# Mutating a nanobody against an ester cyclase

The starting design is a 119-residue nanobody that sits against a strand-and-loop stretch of an ester cyclase and the enzyme's C-terminal end. All structures and binding outcomes here come from computation, and none has been measured.

Target sequence: MELMQTLDDAWNAQDIDTFNSRHHEDVVVRWPGKPETHGQHNHEAEARDFFKAFPDQRLGNRPYKVLFASGDWTCSIARFTGTMTGPMTGPDGNEIPPTGKSFDVDFCTVARWVDGKIAEENLFYDLTTFMKQIGLA

Starting nanobody: QVQLVESGGGLVQAGGSLRLSCTASGRVSGILLMAWFRQAPGKEREFLATVDVRYDETYYMDSVKGRFTISRDKGKNTVYLQMDSLKPEDTAVYYCTALLFGGTIIFYWGQGTQVTVSS

The predicted pose of the binder on its target:
Amino acid sequence: MELMQTLDDAWNAQDIDTFNSRHHEDVVVRWPGKPETHGQHNHEAEARDFFKAFPDQRLGNRPYKVLFASGDWTCSIARFTGTMTGPMTGPDGNEIPPTGKSFDVDFCTVARWVDGKIAEENLFYDLTTFMKQIGLA
Amino acid sequence: QVQLVESGGGLVQAGGSLRLSCTASGRVSGILLMAWFRQAPGKEREFLATVDVRYDETYYMDSVKGRFTISRDKGKNTVYLQMDSLKPEDTAVYYCTALLFGGTIIFYWGQGTQVTVSS
Repeated sequence: MELMQTLDDAWNAQDIDTFNSRHHEDVVVRWPGKPETHGQHNHEAEARDFFKAFPDQRLGNRPYKVLFASGDWTCSIARFTGTMTGPMTGPDGNEIPPTGKSFDVDFCTVARWVDGKIAEENLFYDLTTFMKQIGLA
Repeated sequence: QVQLVESGGGLVQAGGSLRLSCTASGRVSGILLMAWFRQAPGKEREFLATVDVRYDETYYMDSVKGRFTISRDKGKNTVYLQMDSLKPEDTAVYYCTALLFGGTIIFYWGQGTQVTVSS
């Protein structure tokens, strides 16, 4: 559970090197509403794009709403907030213009850890609510 | 299909003003946002201003806030960018974009209009 805590500390600090190092090279990341991401490098690119769009983003990990572990798995729920003040990469590489609008959703992470790194990461949040909050639906 | 036509670019002296227009035609009823971007020579494309066409809510980058104003004419499906107190650093190609949601996000871009601000 400390590994999950410090991973999200790195996310909140936008410390890409630390964040990236906590994932296996062949990590699989599953997102609502889009194809799963394969590989550490591709997941890093997603994080950089998200930080560009939402520079003030925060995950409420101290404390989490929910945090537990079972075997090699962790499950967390955190309040996730941010304001869309930068462009975001959309379909086909087009830039979505920033809207200046904020999101506030619960963000669930179910991760499998191997040798202290995430091999599999399953992410859940209400995509419809997120899109509506930031003005894109 | 949506088509965007920008106009109003040109040459202007520093301290002057220009008003850019972007007229949308075609299936415009699904547009959520219209926005202005610019690209100066040797620079990356830069967001300037956006308007949510449903609620007339606007957002500006800090670098142009107070000098540029985005507005709409609902009757003409036209978005404007009023640019005041222009500086040579504002020299760029200015692009209009429209964003629609129809099960997925769809983008349309204009061809751009040149703005040149002389010293």

Residues are numbered sequentially along each chain, without an antibody numbering scheme. The binder's Ala35, Phe37 and Phe47 gather around target Pro97, while its CDR2 loop places Asp52 and Glu57 against target Lys101. CDR3 covers a greasy patch that includes target Ile96, Met131 and Leu136.

Every mutation is in the binder. Each mutant is compared with its parent, the best design so far.

## L32R, T50N and D52S

Problem: Binder Leu32 rests on target Leu136, Thr50 grazes target Pro97 to Thr99, and Asp52 forms a salt bridge with target Lys101. Is this mutant a weaker or stronger partner?

Solution: Much weaker, the prediction suggests, with no reliable placement on the target. Putting a charge against a leucine while removing a salt bridge could explain this.

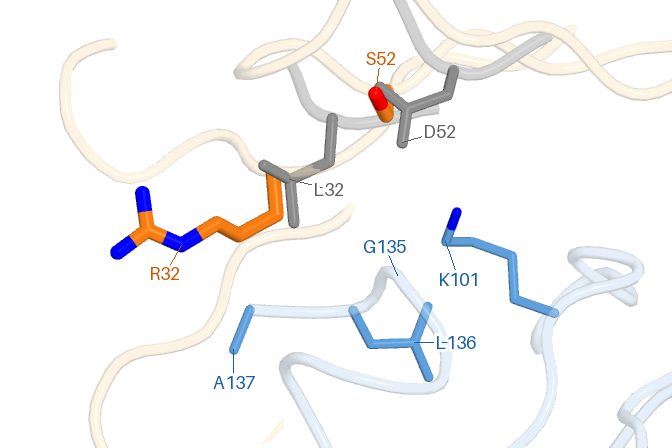
L32R and D52S near target Lys101 and Leu136, with old side chains gray, new ones orange and target residues blue. Dashes in these pictures mark polar contacts in a single prediction; a bond that most other predictions lack is treated as absent in the text.

## Y55F and Y59D

Problem: In CDR2, Tyr55 brushes target Lys101, and Tyr59 lies across target Thr85, Pro98, Thr99 and Gly100. Might these mutations make a weaker binder?

Solution: Yes, far weaker as modelled, and its position becomes uncertain. Y55F removes only a hydroxyl, so the likelier cause is trading the broad ring at 59 for a short, charged side chain.

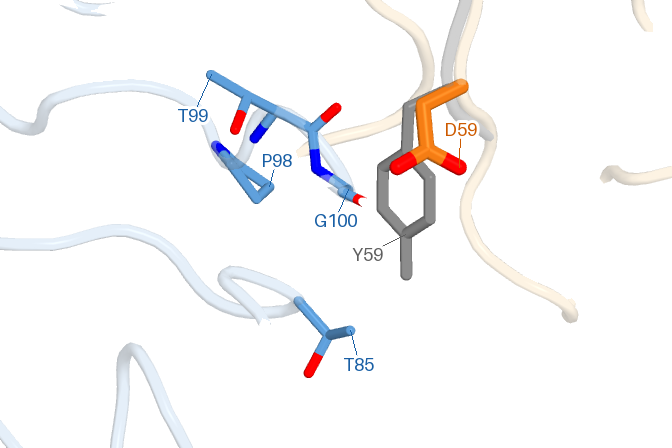
Y59D, laid onto the parent's pose, with target Thr85 and Pro98 to Gly100.

## E57Y and F107H

Problem: Binder Glu57 pairs with target Lys101, and Phe107 in CDR3 leans on target Asn94, Glu95 and Ile96. Is replacing both a gain or a loss?

Solution: A large predicted loss, leaving no dependable pose. Tyrosine cannot keep the salt bridge, which may matter, although the histidine could share the blame.

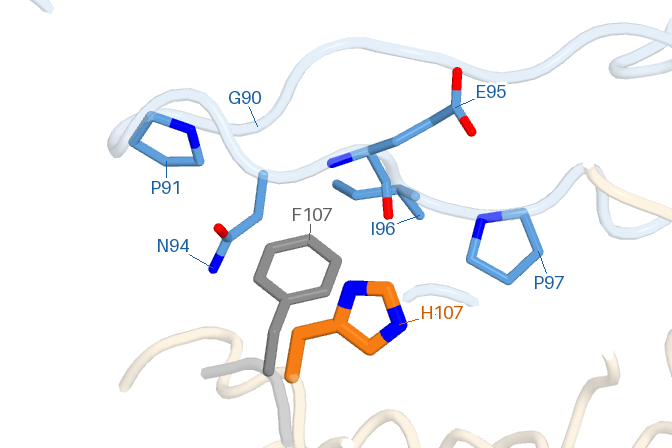
F107H beside target Pro91 and Asn94 to Pro97.

## A35K and R54E

Problem: Binder Ala35 touches target Pro97. Arg54 hydrogen-bonds to the backbone of target Gly135 and Ala137, though it sits near the similarly charged target Lys101. Do these mutations weaken or strengthen the grip?

Solution: They weaken the computed grip severely, and no convincing complex forms. Lysine probably crowds the proline. Glutamate removes the charge repulsion but cannot donate arginine's hydrogen bonds.

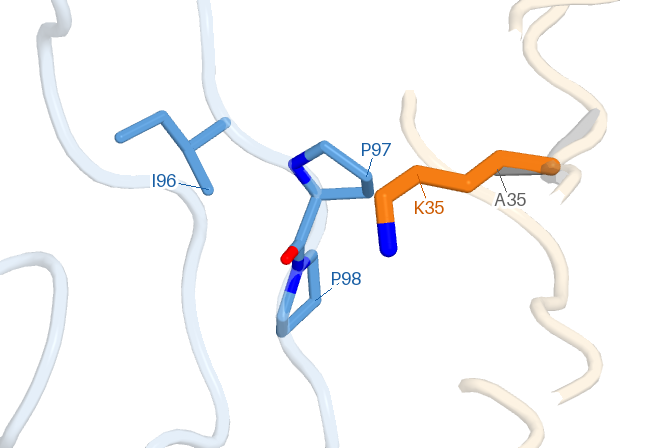
A35K, superimposed on the parent's pose, with target Ile96, Pro97 and Pro98.

## L32P and F101G

Problem: Binder Leu32 contacts target Leu136, which binder Phe101 only skims. Does the mutant hold on as well as its parent?

Solution: No, it is expected to hold far less well, and its placement is unclear. Both mutations remove hydrophobic surface. Proline's rigidity and glycine's flexibility may also reshape the loops.

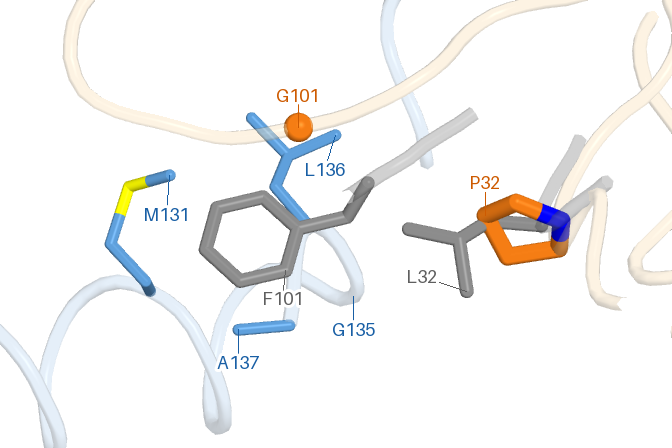
L32P and F101G, overlaid on the parent's pose, near target Met131 and Gly135 to Ala137.

## L32F, L33V and I105V

Problem: Binder Leu32 meets target Leu136, Leu33 meets target Thr99, and Ile105 meets target Pro91 and Met131. True or false: these mutations favor binding.

Solution: False; predicted binding falls sharply, with no trustworthy pose. All three side chains remain hydrophobic, so shape may be the trouble, perhaps the bulky ring at 32 or the shorter reach at 33.

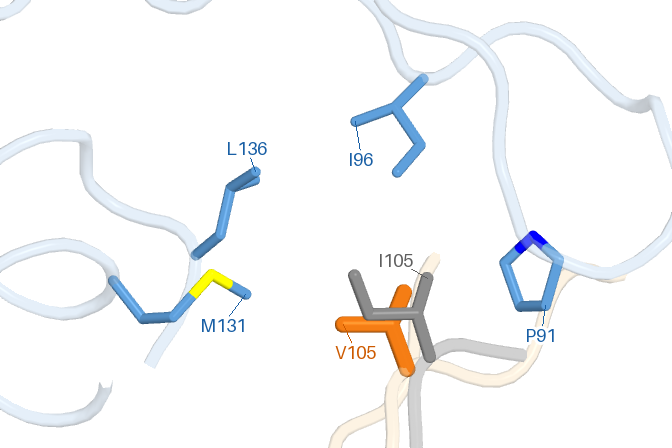
I105V with target Pro91, Ile96, Met131 and Leu136.

## R54K, Y55W and L99M

Problem: Binder Arg54 bonds to the target's C-terminal backbone, Tyr55 lightly touches target Lys101, and Leu99 sits against target Ile96 and Leu136. Is this mutant a weaker or stronger partner?

Solution: Far weaker in the model, which cannot place it with confidence. Lysine keeps the charge but lacks arginine's flat array of hydrogen-bond donors. That is one possible cause among three changes.

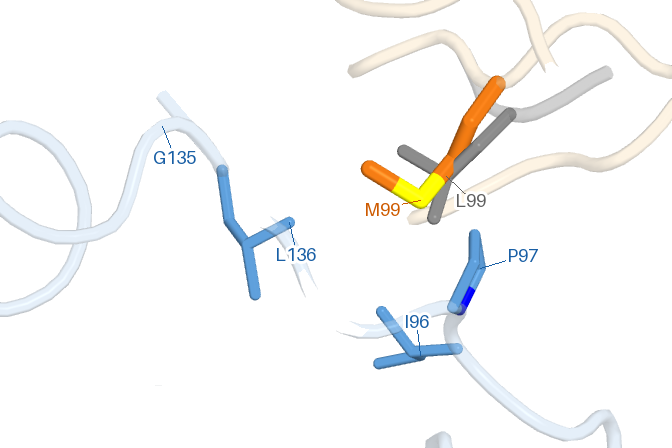
L99M with target Ile96, Pro97, Gly135 and Leu136.

## D52T and F107L

Problem: Binder Asp52 makes a salt bridge to target Lys101, and Phe107 covers target Asn94 to Ile96. Would these replacements make a weaker binder?

Solution: Yes, plainly weaker by prediction. Thr52 makes no lasting contact, and Leu107 lies against target Glu95 and Pro97. Binder Leu33 shifts from target Thr99 to Pro97, Thr50 gains a hydrogen bond to the target's Pro98 backbone, and Arg54 loses its bond to target Gly135. The lost polar contacts probably outweigh the gains.

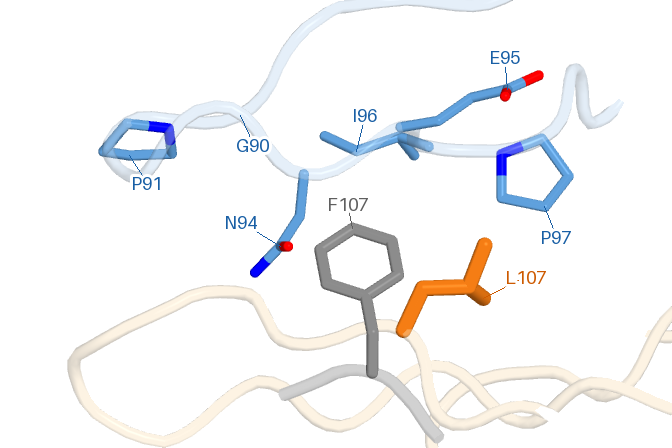
F107L near target Pro91 and Asn94 to Pro97.

## T104E and I105L

Problem: In CDR3, Thr104 has no consistent target contact, while Ile105 touches target Pro91 and Met131. Is this pair of mutations a gain or a loss?

Solution: A predicted gain, and this mutant becomes the parent. Leu105 reaches target Ile96, Met131 and Leu136, while Glu104 has no stable partner. Binder Phe107 trades target Glu95 for Pro91, and Leu99 lets go of target Leu136. Leucine branches farther from the backbone than isoleucine and may fit the greasy patch better, though it is not tested alone.

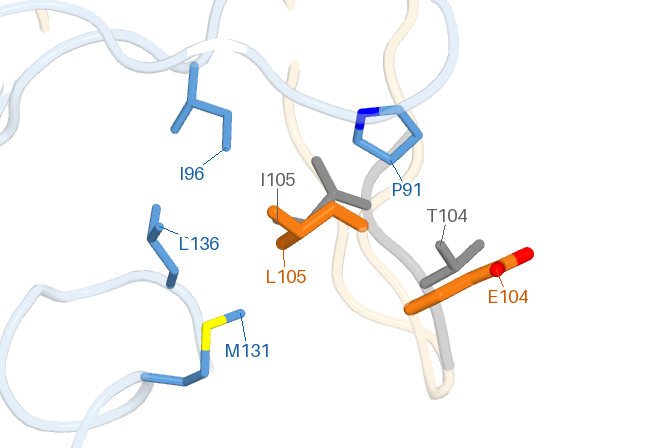
I105L and T104E with target Pro91, Ile96, Met131 and Leu136.

## F101A and F107Y

Problem: In the new parent, Phe101 rests on target Ala137, and Phe107 on target Pro91, Asn94 and Ile96. Do these mutations weaken or strengthen the grip?

Solution: They greatly weaken the modelled grip, leaving the pose unresolved. Alanine may be too short to reach the target's last residue, and tyrosine's added hydroxyl may lack room.

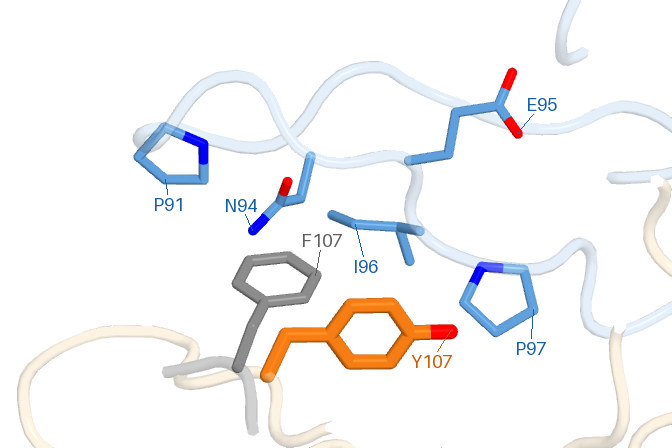
F107Y beside target Pro91 and Asn94 to Pro97.

## Y59W and F107R

Problem: Binder Tyr59 spans target Thr85 and Pro98 to Gly100, while Phe107 contacts target Pro91, Asn94 and Ile96. Does the mutant hold on as well as before?

Solution: No, its predicted hold is far poorer, with no credible placement. Tryptophan may be too large for the tyrosine's seat, and arginine brings a long, charged group to a partly hydrophobic surface.

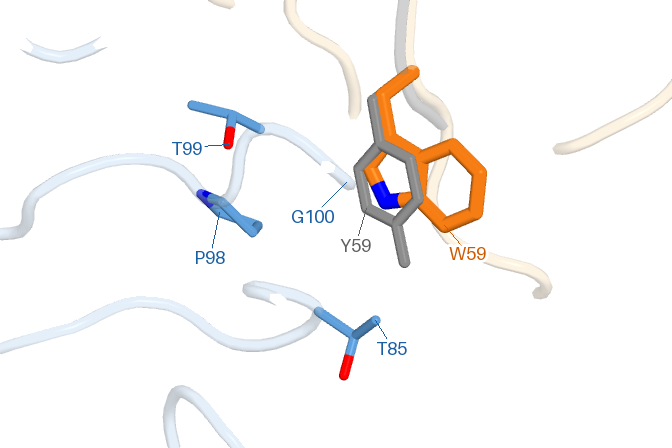
Y59W, laid onto the parent's pose, with target Thr85 and Pro98 to Gly100.

## Y59Q, L105K and F107K

Problem: Binder Tyr59 covers the surface around target Pro98, Leu105 sits on target Ile96, Met131 and Leu136, and Phe107 lies by target Pro91, Asn94 and Ile96. True or false: these mutations favor binding.

Solution: False; they strongly disfavor computed binding, and no clear pose emerges. Three packing residues turn polar or charged at once, and burying lysine against hydrophobic side chains is likely to be costly.

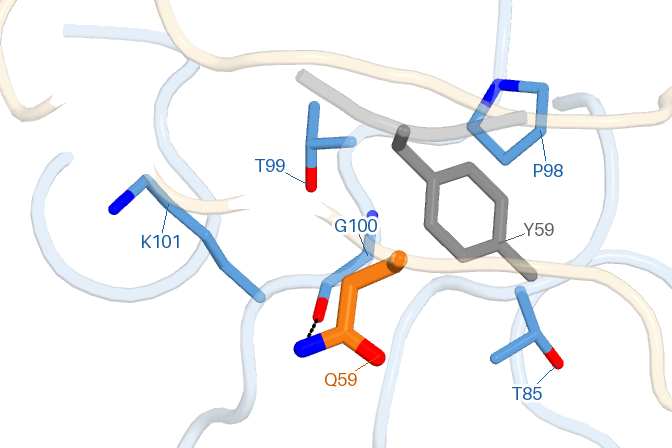
Y59Q with target Thr85 and Pro98 to Lys101.

## R54S and F101L

Problem: Binder Arg54 hydrogen-bonds to the backbone of target Gly135 and Ala137, and Phe101 touches that same alanine. Is this mutant a weaker or stronger partner?

Solution: Much weaker, the calculation indicates, with its position in doubt. Leucine preserves the hydrophobic character at 101, so suspicion falls on serine, which is probably too short to make arginine's bonds.

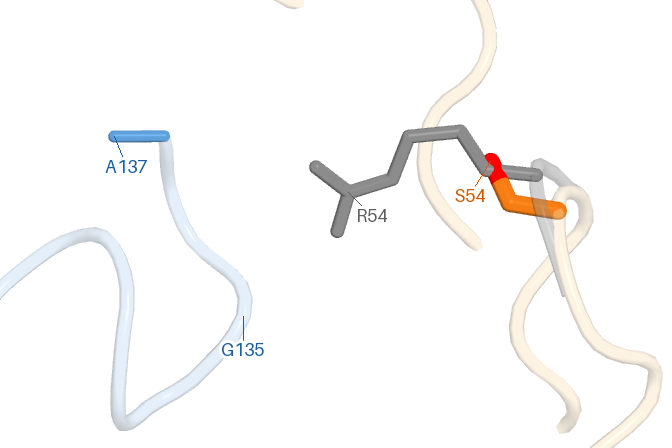
R54S near target Gly135 and Ala137.

## E57D and F107S

Problem: Binder Glu57 pairs with target Lys101, and Phe107 lies against target Pro91, Asn94 and Ile96. Might shortening both make a weaker binder?

Solution: No, it is predicted to be stronger, and both mutations carry forward. Asp57 keeps the salt bridge and also nestles against target Lys101. Ser107 hydrogen-bonds to target Asp92 through both side chain and backbone. Elsewhere, binder Arg45 gains a salt bridge to target Glu95 and Leu99 settles on target Ile96, while Trp109 loses its bond to target Asn94. A small polar residue may let this target loop settle closer, but either mutation could be responsible.

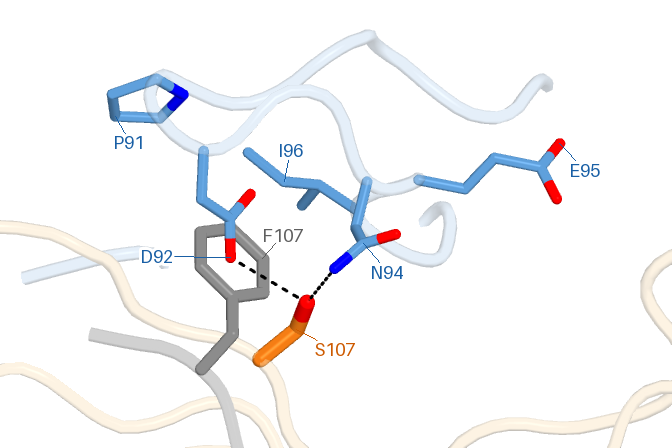
F107S with target Pro91, Asp92 and Asn94 to Ile96.

## L32I, L99V and F101L

Problem: Binder Leu32 touches target Leu136, Leu99 touches target Ile96, and Phe101 now has no persistent contact. Are these mutations a gain or a loss?

Solution: A gain in predicted binding, making this the new parent. Ile32 keeps target Leu136, Val99 meets target Ile96 and Pro97, and Leu101 reaches target Ala137. Binder Ser107 gives up target Asp92 for the backbone of Glu95, Trp109 comes to rest on that glutamate, and Phe37 moves from it to target Pro87.

Compact hydrophobic side chains seem to fit together well here. Since F101L is compatible with a gain, R54S looks more likely to explain the loss when those two are paired.

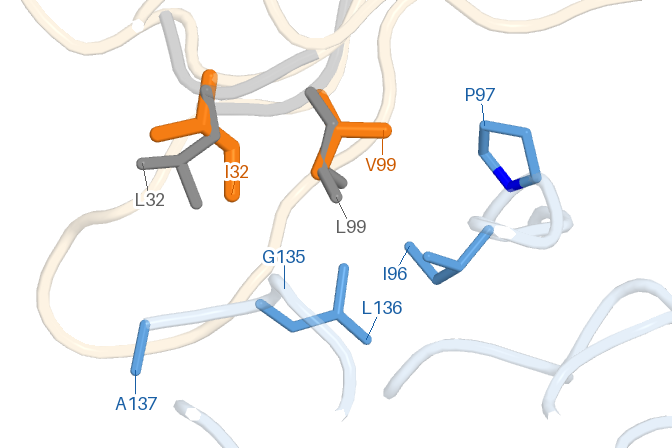
L99V and L32I with target Ile96, Pro97 and Gly135 to Ala137.

## L33Y, E104Q and L105Y

Problem: Binder Leu33 contacts target Thr99, Glu104 now rests on target Pro91, and Leu105 meets target Met131 and Leu136. Do these mutations weaken or strengthen the grip?

Solution: They weaken the predicted grip greatly. Yet Tyr33 adds target Gly135 and Leu136, with a hydrogen bond to the glycine's backbone, and Tyr105 adds target Pro91 and Ile96. Binder Ser107 also gains a backbone bond to target Asn94. Against that, Gln104 only grazes target Pro91, and binder Thr50 loses its bond to target Pro98. These contacts do not explain so large a drop.

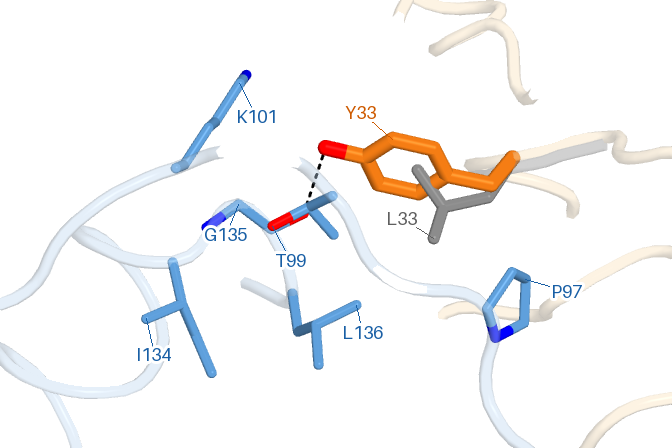
L33Y among target Pro97, Thr99, Gly135 and Leu136.

## Y59P and L101Y

Problem: Binder Tyr59 lies across target Thr85 and Pro98 to Gly100, and Leu101 touches target Ala137. Does the mutant hold on as well as its parent?

Solution: No, its modelled hold is plainly weaker. Pro59 makes no sustained contact, but neighboring binder Tyr60 takes over target Thr85, Pro98 and Thr99. Tyr101 keeps target Ala137, while binder Glu104 leaves target Pro91. The substitution by Tyr60 suggests that this surface suits a tyrosine ring, though the rearrangement may carry a cost.

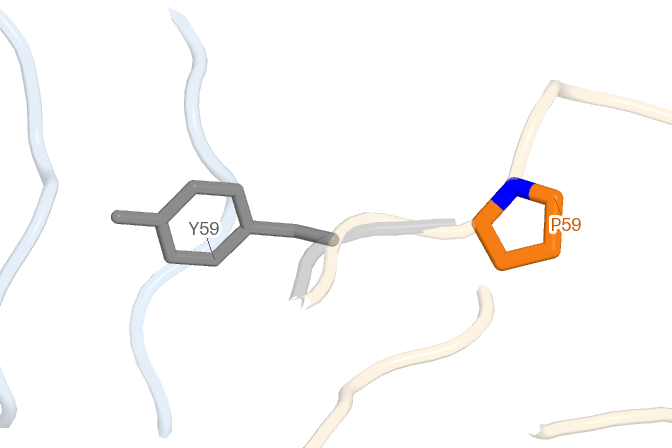
Y59P, with the parent laid onto the new pose and no target residue close enough to draw.

## E104P and L105V

Problem: Binder Glu104 rests on target Pro91, and Leu105 on target Met131 and Leu136. True or false: these mutations favor binding.

Solution: False; predicted binding is about the same, so the parent stays. Pro104 just brushes target Pro91, and Val105 keeps target Met131 while exchanging Leu136 for Ile96. Position 104 seems not to need its charge, and 105 appears to accept more than one aliphatic shape.

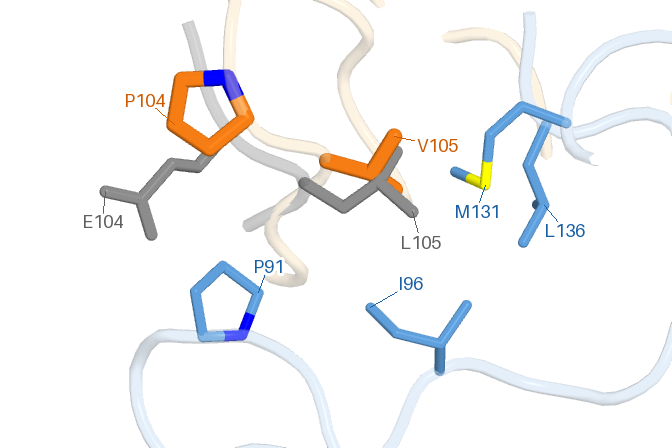
L105V and E104P with target Pro91, Ile96, Met131 and Leu136.

## The best design

The best design carries L32I, E57D, L99V, F101L, T104E, I105L and F107S. It is predicted to bind far better than the starting nanobody, with a confidently modelled interface.

Final nanobody: QVQLVESGGGLVQAGGSLRLSCTASGRVSGIILMAWFRQAPGKEREFLATVDVRYDDTYYMDSVKGRFTISRDKGKNTVYLQMDSLKPEDTAVYYCTAVLLGGELISYWGQGTQVTVSS

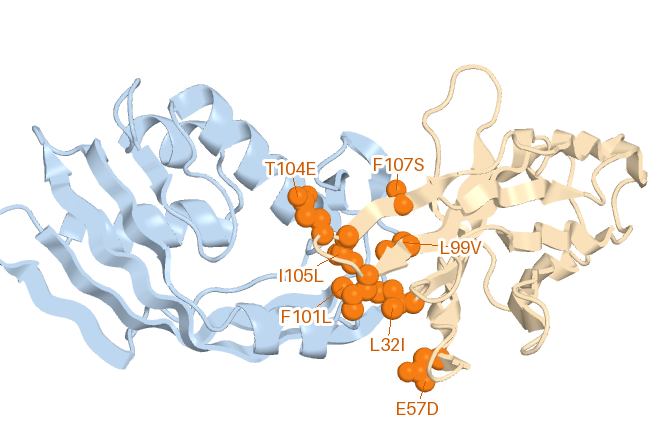
The final complex, with the target pale blue, the binder pale orange and side chains that differ from the start as orange spheres.

## What this target wants

Because every mutant combines changes, preferences at single positions are inferences. The predictions favor a close hydrophobic fit around target Ile96 to Pro98, supplied by binder Ala35, Phe37, Phe47 and Val99. They also favor aliphatic side chains at binder positions 32, 33, 101 and 105, facing target Thr99, Met131, Leu136 and Ala137, and a tyrosine at 59 over target Thr85 and Pro98 to Gly100.

Around that core, the favored polar contacts are an acid at binder position 57 for target Lys101, Arg54 for the target's C-terminal backbone, and Thr50 for its Pro98 backbone. Binder Arg45, Trp109 and a small polar Ser107 surround target Glu95.

The predictions argue against replacing binder Arg54, Tyr59 or Asp52, although Asp52 is not among the final contacts. They also disfavor positive charges at binder positions 32, 35, 105 and 107, and aromatic rings at 32, 33 and 105, even where a ring touches more of the target.